# Nanobody designs against a Rhizobacter heavy-metal-associated domain protein

The target was a heavy-metal-associated domain-containing protein from Rhizobacter sp.; the sequence used may be only one domain of it. Such domains are small folds best known for handling metal ions.

Target sequence: MITFKVRDMFSSRSAGTIVKSVKALDSGARVRVNMETHSVEIEPSWARPDALREAIGKAGFTPGLAKVSPPKPPFASDVDLSLP

The site combined a helix face (Ser12, Ala15, Gly16, Val19, Lys20), a strand (Arg30 to Asn34), and loops including Met35, Glu36 and the stretch from Phe75 to Ser82. It therefore offered greasy patches, two arginines and exposed strand backbone.

The binder was a nanobody of 126 residues, numbered here sequentially along the chain.

Starting binder sequence: QVQLVESGGGLVQAGDSLRLSCAASGRTDSIAIVAWFRQAPGKEREFVAAIDSILESTYYADSVRGRFTISKDNAKNTVNLRMNSLKSEDTAIYYCAATSIFRWDVEPRDDLYAYWGQGTQVTVSS

Backbone model:
């Protein structure tokens, strides 16, 4: 799990641009955004932290230093969270 | 803080259409996903539909797909649920819910939503 603080991510449109830029780099990446904390959490399929940071930067935002952490478990265990 | 207020519920006949609205106020710029849930008497609350503000995608439960349409009105800060071809099985209290957390999959689980409205009753008579 790779986490960036993106303090200039002020809107859902900004978050959408970041998510699209990360997915364009690593289409297998899973992205979580917290709009209250301005955090972008990424589970890459192959992209390294530097490449992810560069993609966010090229999208026009100022990502903080990459924080590498263990993958977070899904809320309420490993239950499948797919839409019905 | 986000406050949600549902409106548009009522009594209708089977086959009719109805439009629910969810008005959001407060820190609405932090809302990532708005969803509708419903609960019929004696049943568990179930997911109906959701719309995300990040990718502008819509999601539907199988039981309503093709009959219900969720949409967002950014000018009014409202999320609307147009319900067509209503059935008696659609009778429930409908709740608007919101979260500030976007995930790669939209979550049908109610425990992932931090903000809830008080609900609006929809009753479909045969």

In the starting pose, CDR2 lay against the target's helix, while CDR3 ran beside its strand. Structures and verdicts alike came from computation, with every call on binding resting on a predicted interface score and none on a measurement.

## 1. Arg109Lys/Tyr115Asn

Both substitutions were in CDR3. Arg109 made slight contact with the target's Phe75 and Ala76, and Tyr115 hydrogen-bonded to its Glu36.

Quick pass on Arg109Lys/Tyr115Asn: predicted to be binding-neutral. The running best stayed as it was. The pose shifted and neither new residue held a steady target contact, so the Tyr115 hydrogen bond was probably not critical in this setting.

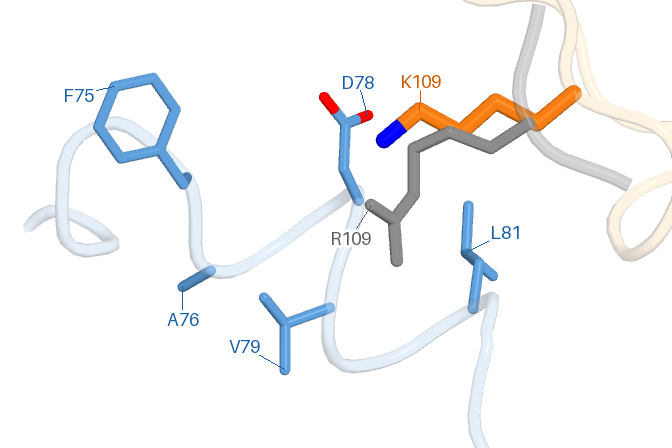
Close-up of Arg109Lys near target residues Phe75, Ala76 and Leu81, with the old side chain gray, the new one orange and the target blue. The close-ups each come from a single predicted structure, whose polar contacts are dashed; only those that persist from model to model count as bonds in the text.

## 2. Ser30Phe/Phe102Ile

Ser30, in CDR1, packed against the target's Met35. Phe102, in CDR3, packed on Val19 and Val33 and paired with Val33 backbone to backbone.

Here is the call for Ser30Phe/Phe102Ile: predicted binding was sharply down, and the running best was kept. The model gave no trustworthy pose, so new contacts could not be read. Losing the aromatic ring at 102 may have mattered, but the pair was not separated.

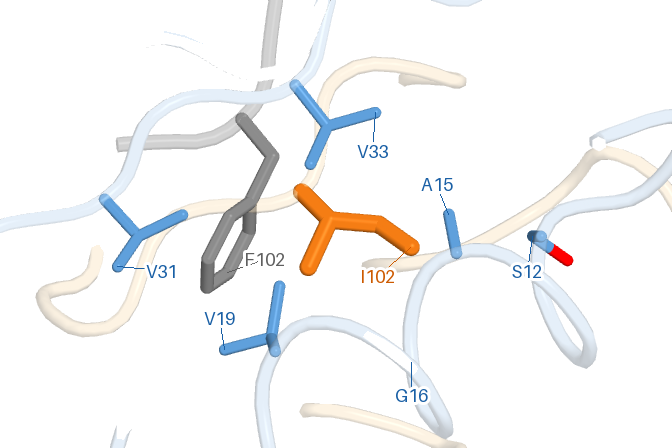
Close-up of Phe102Ile, with target residues Val19, Val31 and Val33 among those drawn.

## 3. Ile54Glu

Ile54, in CDR2, sat on the target's Ser12, Ala15, Val19 and Met35, a largely greasy surface.

What happened to binding with Ile54Glu was that it was predicted to fall a long way. The running best did not change. No reliable pose emerged for the variant. The likely reason is that a negative charge suited this nonpolar patch poorly.

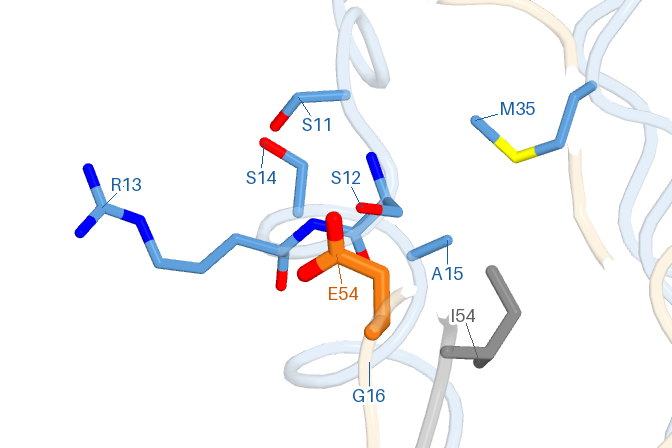
Close-up of Ile54Glu, the variant laid onto the earlier design's pose, near target residues Ser12, Ala15 and Met35.

## 4. Ser53Gly

Ser53, next door in CDR2, used its backbone to hydrogen-bond to the target's Ser12.

Effect on affinity, Ser53Gly: none expected. The running best stood. Gly53 kept the same backbone hydrogen bond, which suggests that the serine side chain contributed little. The pose also shifted, and the binder's Ile101 now packed on the target's Asn34.

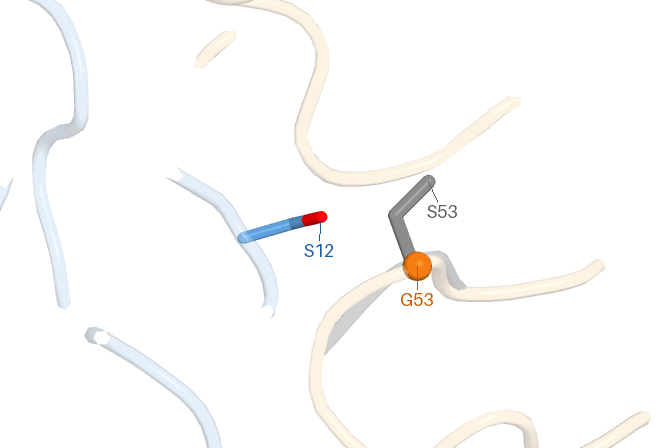
Close-up of Ser53Gly beside target residue Ser12.

## 5. Ser30Arg

This substitution returned to Ser30, which still packed on the target's Met35 in the running best.

Quick pass on Ser30Arg: predicted to be binding-neutral, with the running best retained. Arg30 packed on the target's Glu36 instead of Met35. Opposite charges make that a reasonable neighbor, and it may have offset the lost contact.

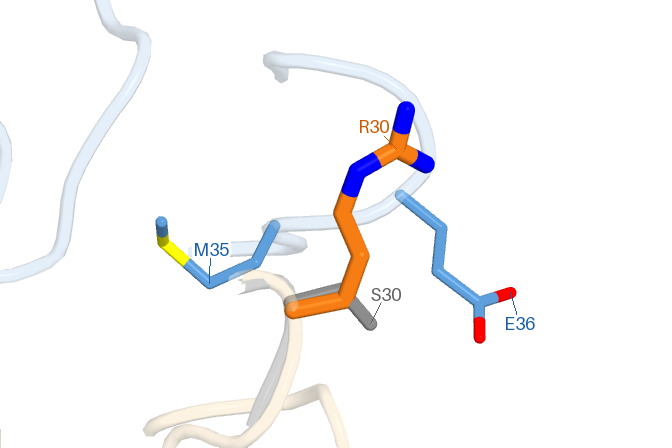
Close-up of Ser30Arg near target residues Met35 and Glu36.

## 6. Ser30Glu/Ile101Ser

Ser30 again started on the target's Met35. Ile101, in CDR3, made only light contact with Val33 and Asn34.

Here is the call for Ser30Glu/Ile101Ser: predicted binding was steeply down, and the running best was untouched. The pose was too uncertain to assign contacts. Glu30 could have met like charge at the target's Glu36, but the share of each substitution is unknown.

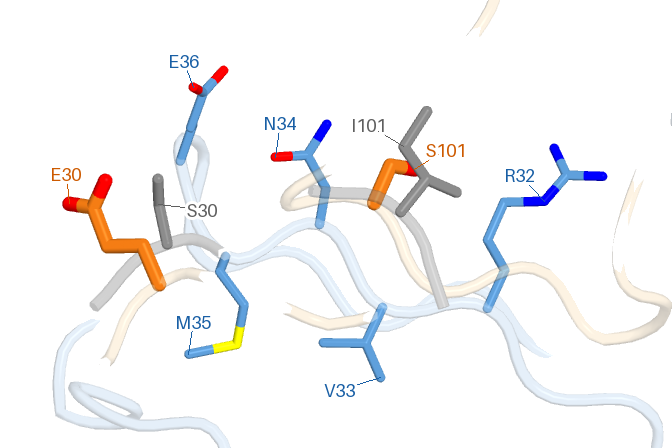
Close-up of Ser30Glu/Ile101Ser, with target residues Val33, Asn34, Met35 and Glu36 among those drawn.

## 7. Ile54Arg/Arg103Gln

Ile54 occupied the patch formed by the target's Ser12, Ala15, Val19 and Met35. Arg103, in CDR3, packed on Arg32 despite the like charge.

What happened to binding with Ile54Arg/Arg103Gln was that it was predicted to drop heavily. The running best carried on unchanged. Again the model could not settle on a pose. A charged side chain at 54 is a plausible cause, though the pair does not prove it.

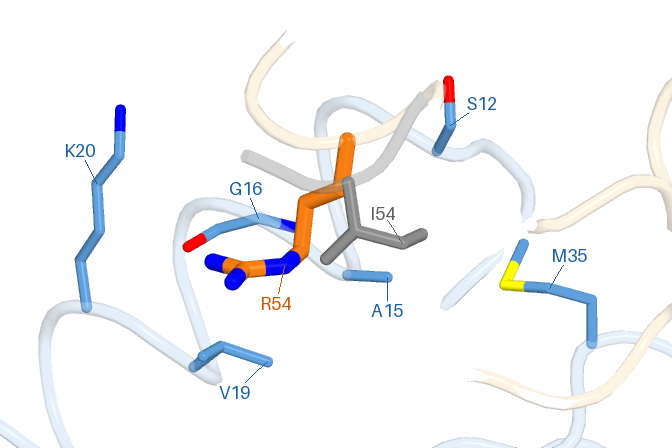
Close-up of Ile54Arg, the variant laid onto the earlier design's pose, near target residues Ala15, Val19 and Met35.

## 8. Phe102Leu

Phe102 packed on the target's Val19 and Val33, with a backbone-to-backbone hydrogen bond to Val33. Here it was changed alone.

Effect on affinity, Phe102Leu: predicted to be detrimental. The running best remained in place. No dependable pose was available to show what Leu102 touched. Leucine is greasy too, so the loss hints that the size or aromaticity of phenylalanine mattered.

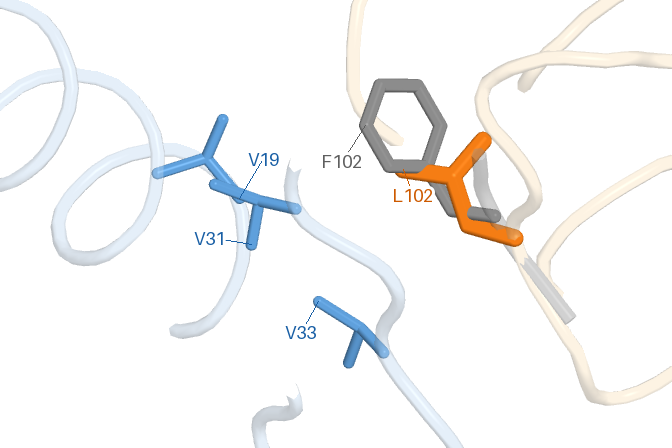
Close-up of Phe102Leu near target residues Val19, Val31 and Val33.

## 9. Asp29Trp/Arg103Asp

Asp29, in CDR1, lightly touched the target's Phe10 and Met35. Arg103 packed on the like-charged Arg32.

Quick pass on Asp29Trp/Arg103Asp: predicted to help binding, so this design became the running best. Asp103 formed salt bridges with the target's Arg30 and Arg32, while Trp29 only grazed Met35. Phe102 lost its packing on Val33. Replacing like charge with opposite charge probably helped, although Trp29 was never tested apart.

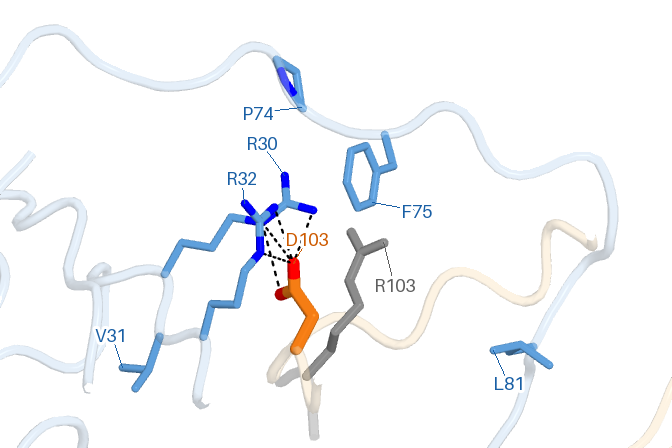
Close-up of Arg103Asp, with target residues Arg30, Arg32 and Phe75 among those drawn.

## 10. Leu112Glu

Leu112, late in CDR3, packed on the target's Phe75.

Here is the call for Leu112Glu: predicted binding was up, and the substitution was carried forward. In a shifted pose, Glu112 made a salt bridge with the target's Arg32. Asp103 gave up its own bridge to that arginine and packed on Phe75, as did Val106. A second acid near the basic patch is the likely benefit.

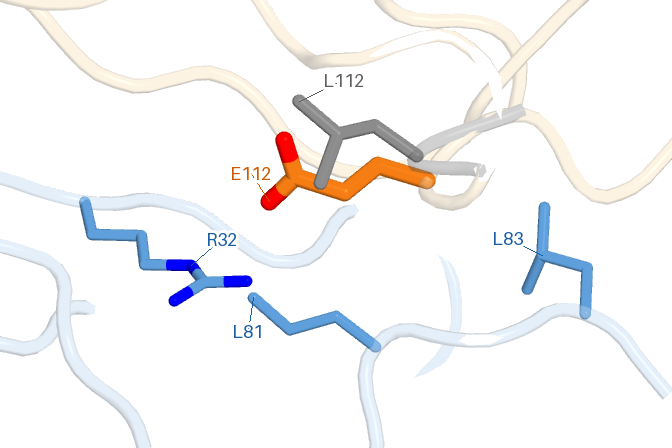
Close-up of Leu112Glu, the old binder laid onto the new pose, near target residues Arg32, Leu81 and Leu83.

## 11. Ile54Thr/Asp105Glu

In the new running best, Ile54 packed on the target's Ser12 and Ala15. Asp105, in CDR3, lightly touched Lys23, Ala29 and Arg30.

What happened to binding with Ile54Thr/Asp105Glu was that it was predicted to fall far. The running best was not replaced. Glu105 gained a salt bridge with the target's Lys23 and packed on Arg30, yet Thr54 kept only Ala15. Threonine's smaller, more polar side chain may have weakened the greasy contact, but the two changes were not separated.

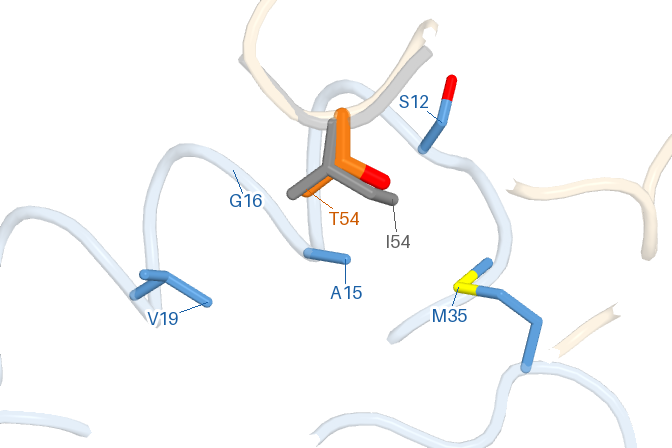
Close-up of Ile54Thr, with target residues Ser12, Ala15, Val19 and Met35 among those drawn.

## 12. Arg109Leu

Arg109 now did little more than brush the target's Leu81.

Effect on affinity, Arg109Leu: expected to be beneficial. The design became the running best. Leu109 had no steady target contact. Asp103 moved from Phe75 to Arg32, Val106 also left Phe75, and Ser53 lost its hydrogen bond to Ser12. These contacts do not explain the gain.

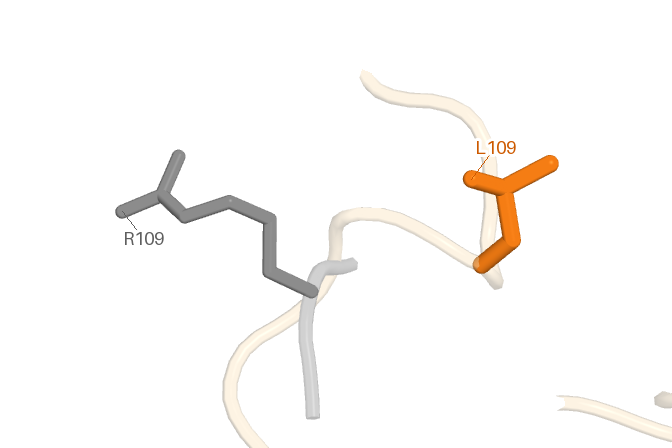
Close-up of Arg109Leu, the old binder laid onto the new pose, with no target residue close enough to be drawn.

## 13. Phe102Trp

Phe102 packed on the target's Val19 and kept its backbone pairing with Val33.

Quick pass on Phe102Trp: predicted to be binding-neutral. The running best still had Phe102. Trp102 held both contacts and added packing on Val33, while Ser100 gained a hydrogen bond to Glu36. The larger aromatic ring was evidently accommodated, without a predicted advantage.

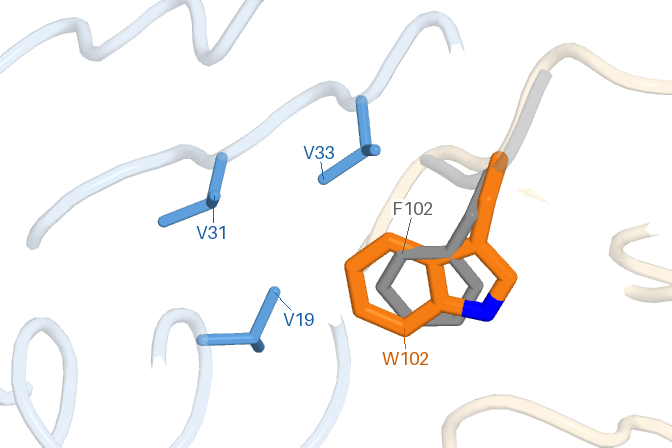
Close-up of Phe102Trp near target residues Val19, Val31 and Val33.

## 14. Trp29Leu/Ser53Gln/Leu55Ile/Ser100Met

Trp29 packed on the target's His38. Ser53 and Leu55 had slight contact with Ser12 and Lys20 respectively, and Ser100 paired with Met35 through the backbone and packed on Glu36.

Here is the call for Trp29Leu/Ser53Gln/Leu55Ile/Ser100Met: predicted binding was down. The running best was left alone. Met100 kept both contacts of Ser100, and Leu29 gained backbone hydrogen bonding to the target's Ser12, but Ser30 lost Met35. The contacts do not single out a culprit.

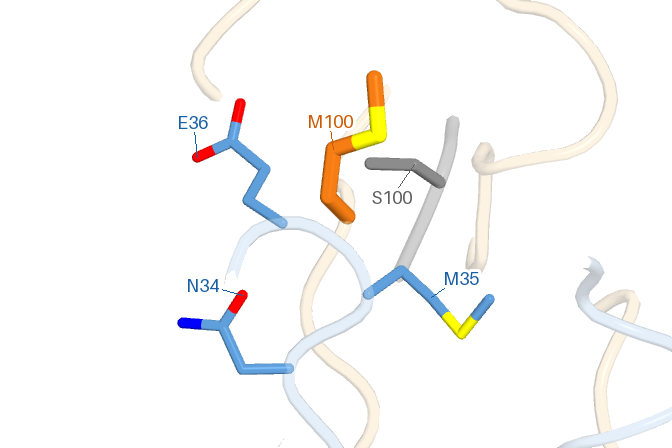
Close-up of Ser100Met near target residues Asn34, Met35 and Glu36.

## 15. Ser100Val/Trp104Thr/Glu107Ile/Leu109Arg

All four substitutions were in CDR3. Ser100 touched the target's Met35 and Glu36; Trp104 packed on Val19 and Lys23 and paired with the backbone of Val31. Glu107 and Leu109 had no steady contact.

What happened to binding with Ser100Val/Trp104Thr/Glu107Ile/Leu109Arg was that it was predicted to go up, making this the running best. Thr104 kept the backbone pairing and added a side-chain hydrogen bond to the backbone of Val31. Ile107 packed on Val79 and Leu81, Arg109 packed on Ala76, and Val100 kept its predecessor's contacts. The new greasy contact at 107 may have helped, but credit cannot be divided.

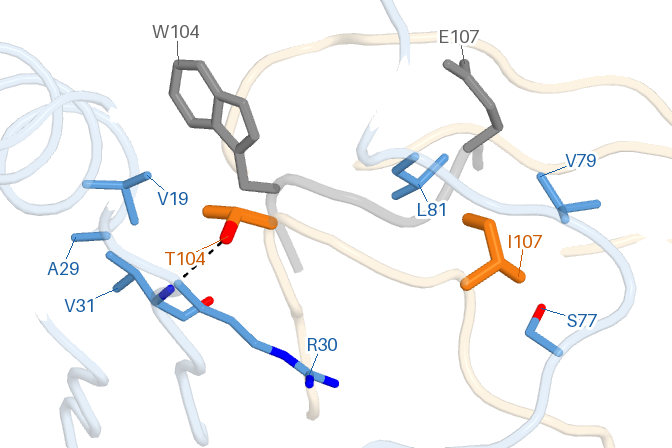
Close-up of Trp104Thr/Glu107Ile, with target residues Val31, Val79 and Leu81 among those drawn.

## 16. Phe102Arg/Thr104Ser/Asp105Tyr/Glu112Arg

Phe102 packed on the target's Val19, Thr104 engaged Val31, and Asp105 packed on Arg30 and paired with Leu81 through the backbone. Glu112 had no steady contact in this pose.

Effect on affinity, Phe102Arg/Thr104Ser/Asp105Tyr/Glu112Arg: predicted to be strongly detrimental. The running best held. Arg102 lost Val19, Tyr105 lost the pairing with Leu81, and Asp103 lost its salt bridge with Arg30. Adding positive charge near a basic patch was probably unfavorable, though the blame cannot be assigned to one residue.

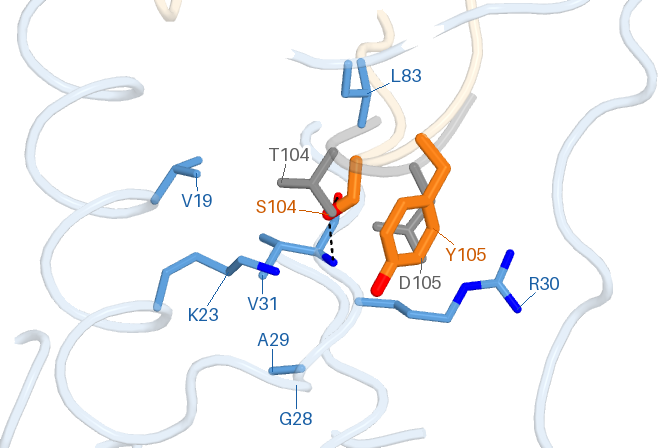
Close-up of Thr104Ser/Asp105Tyr, with target residues Arg30, Val31 and Leu83 among those drawn.

## The final design

The overall best was the design from step 15, predicted to be far better than the start.

Final binder sequence: QVQLVESGGGLVQAGDSLRLSCAASGRTWSIAIVAWFRQAPGKEREFVAAIDSILESTYYADSVRGRFTISKDNAKNTVNLRMNSLKSEDTAIYYCAATVIFDTDVIPRDDEYAYWGQGTQVTVSS

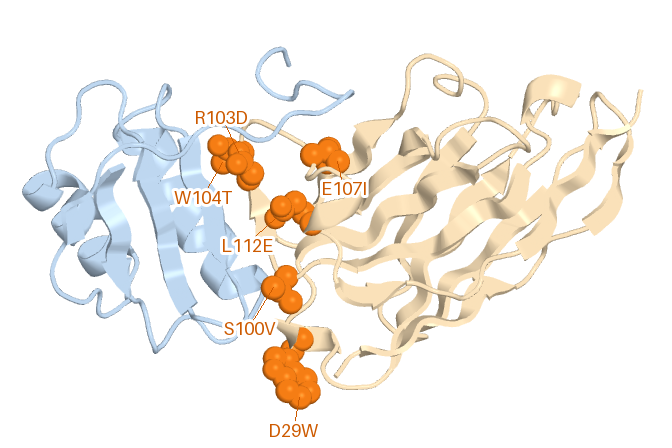
The whole final complex, target pale blue and binder pale orange, with the side chains that differ from the start as orange spheres.

## What this target wants from a binder

The predictions favor a greasy residue at binder position 54, against the target's Ser12, Ala15 and Val19. Isoleucine served best; glutamate alone was very costly, and arginine and threonine appeared only in losing combinations. Position 102 favors an aromatic side chain by Val19: tryptophan matched phenylalanine, while leucine fell short.

Near the target's Arg30 and Arg32, the predictions favor acids. Glutamate at 112 helped alone, even though its salt bridge did not persist in the final pose. Aspartate at 103 is promising, but it arrived with Trp29. Extra positive charge here is best avoided, with the caution that Arg109 sat in the final design.

CDR3 should keep its backbone pairing with Val31, Val33 and Met35. Threonine at 104 and isoleucine at 107 suit the contacts they made, but were tested only in company. Positions 30 and 53 look more forgiving, since Ser30Arg and Ser53Gly were neutral; glutamate at 30 remains a doubtful choice. Position 109 gives no clear rule.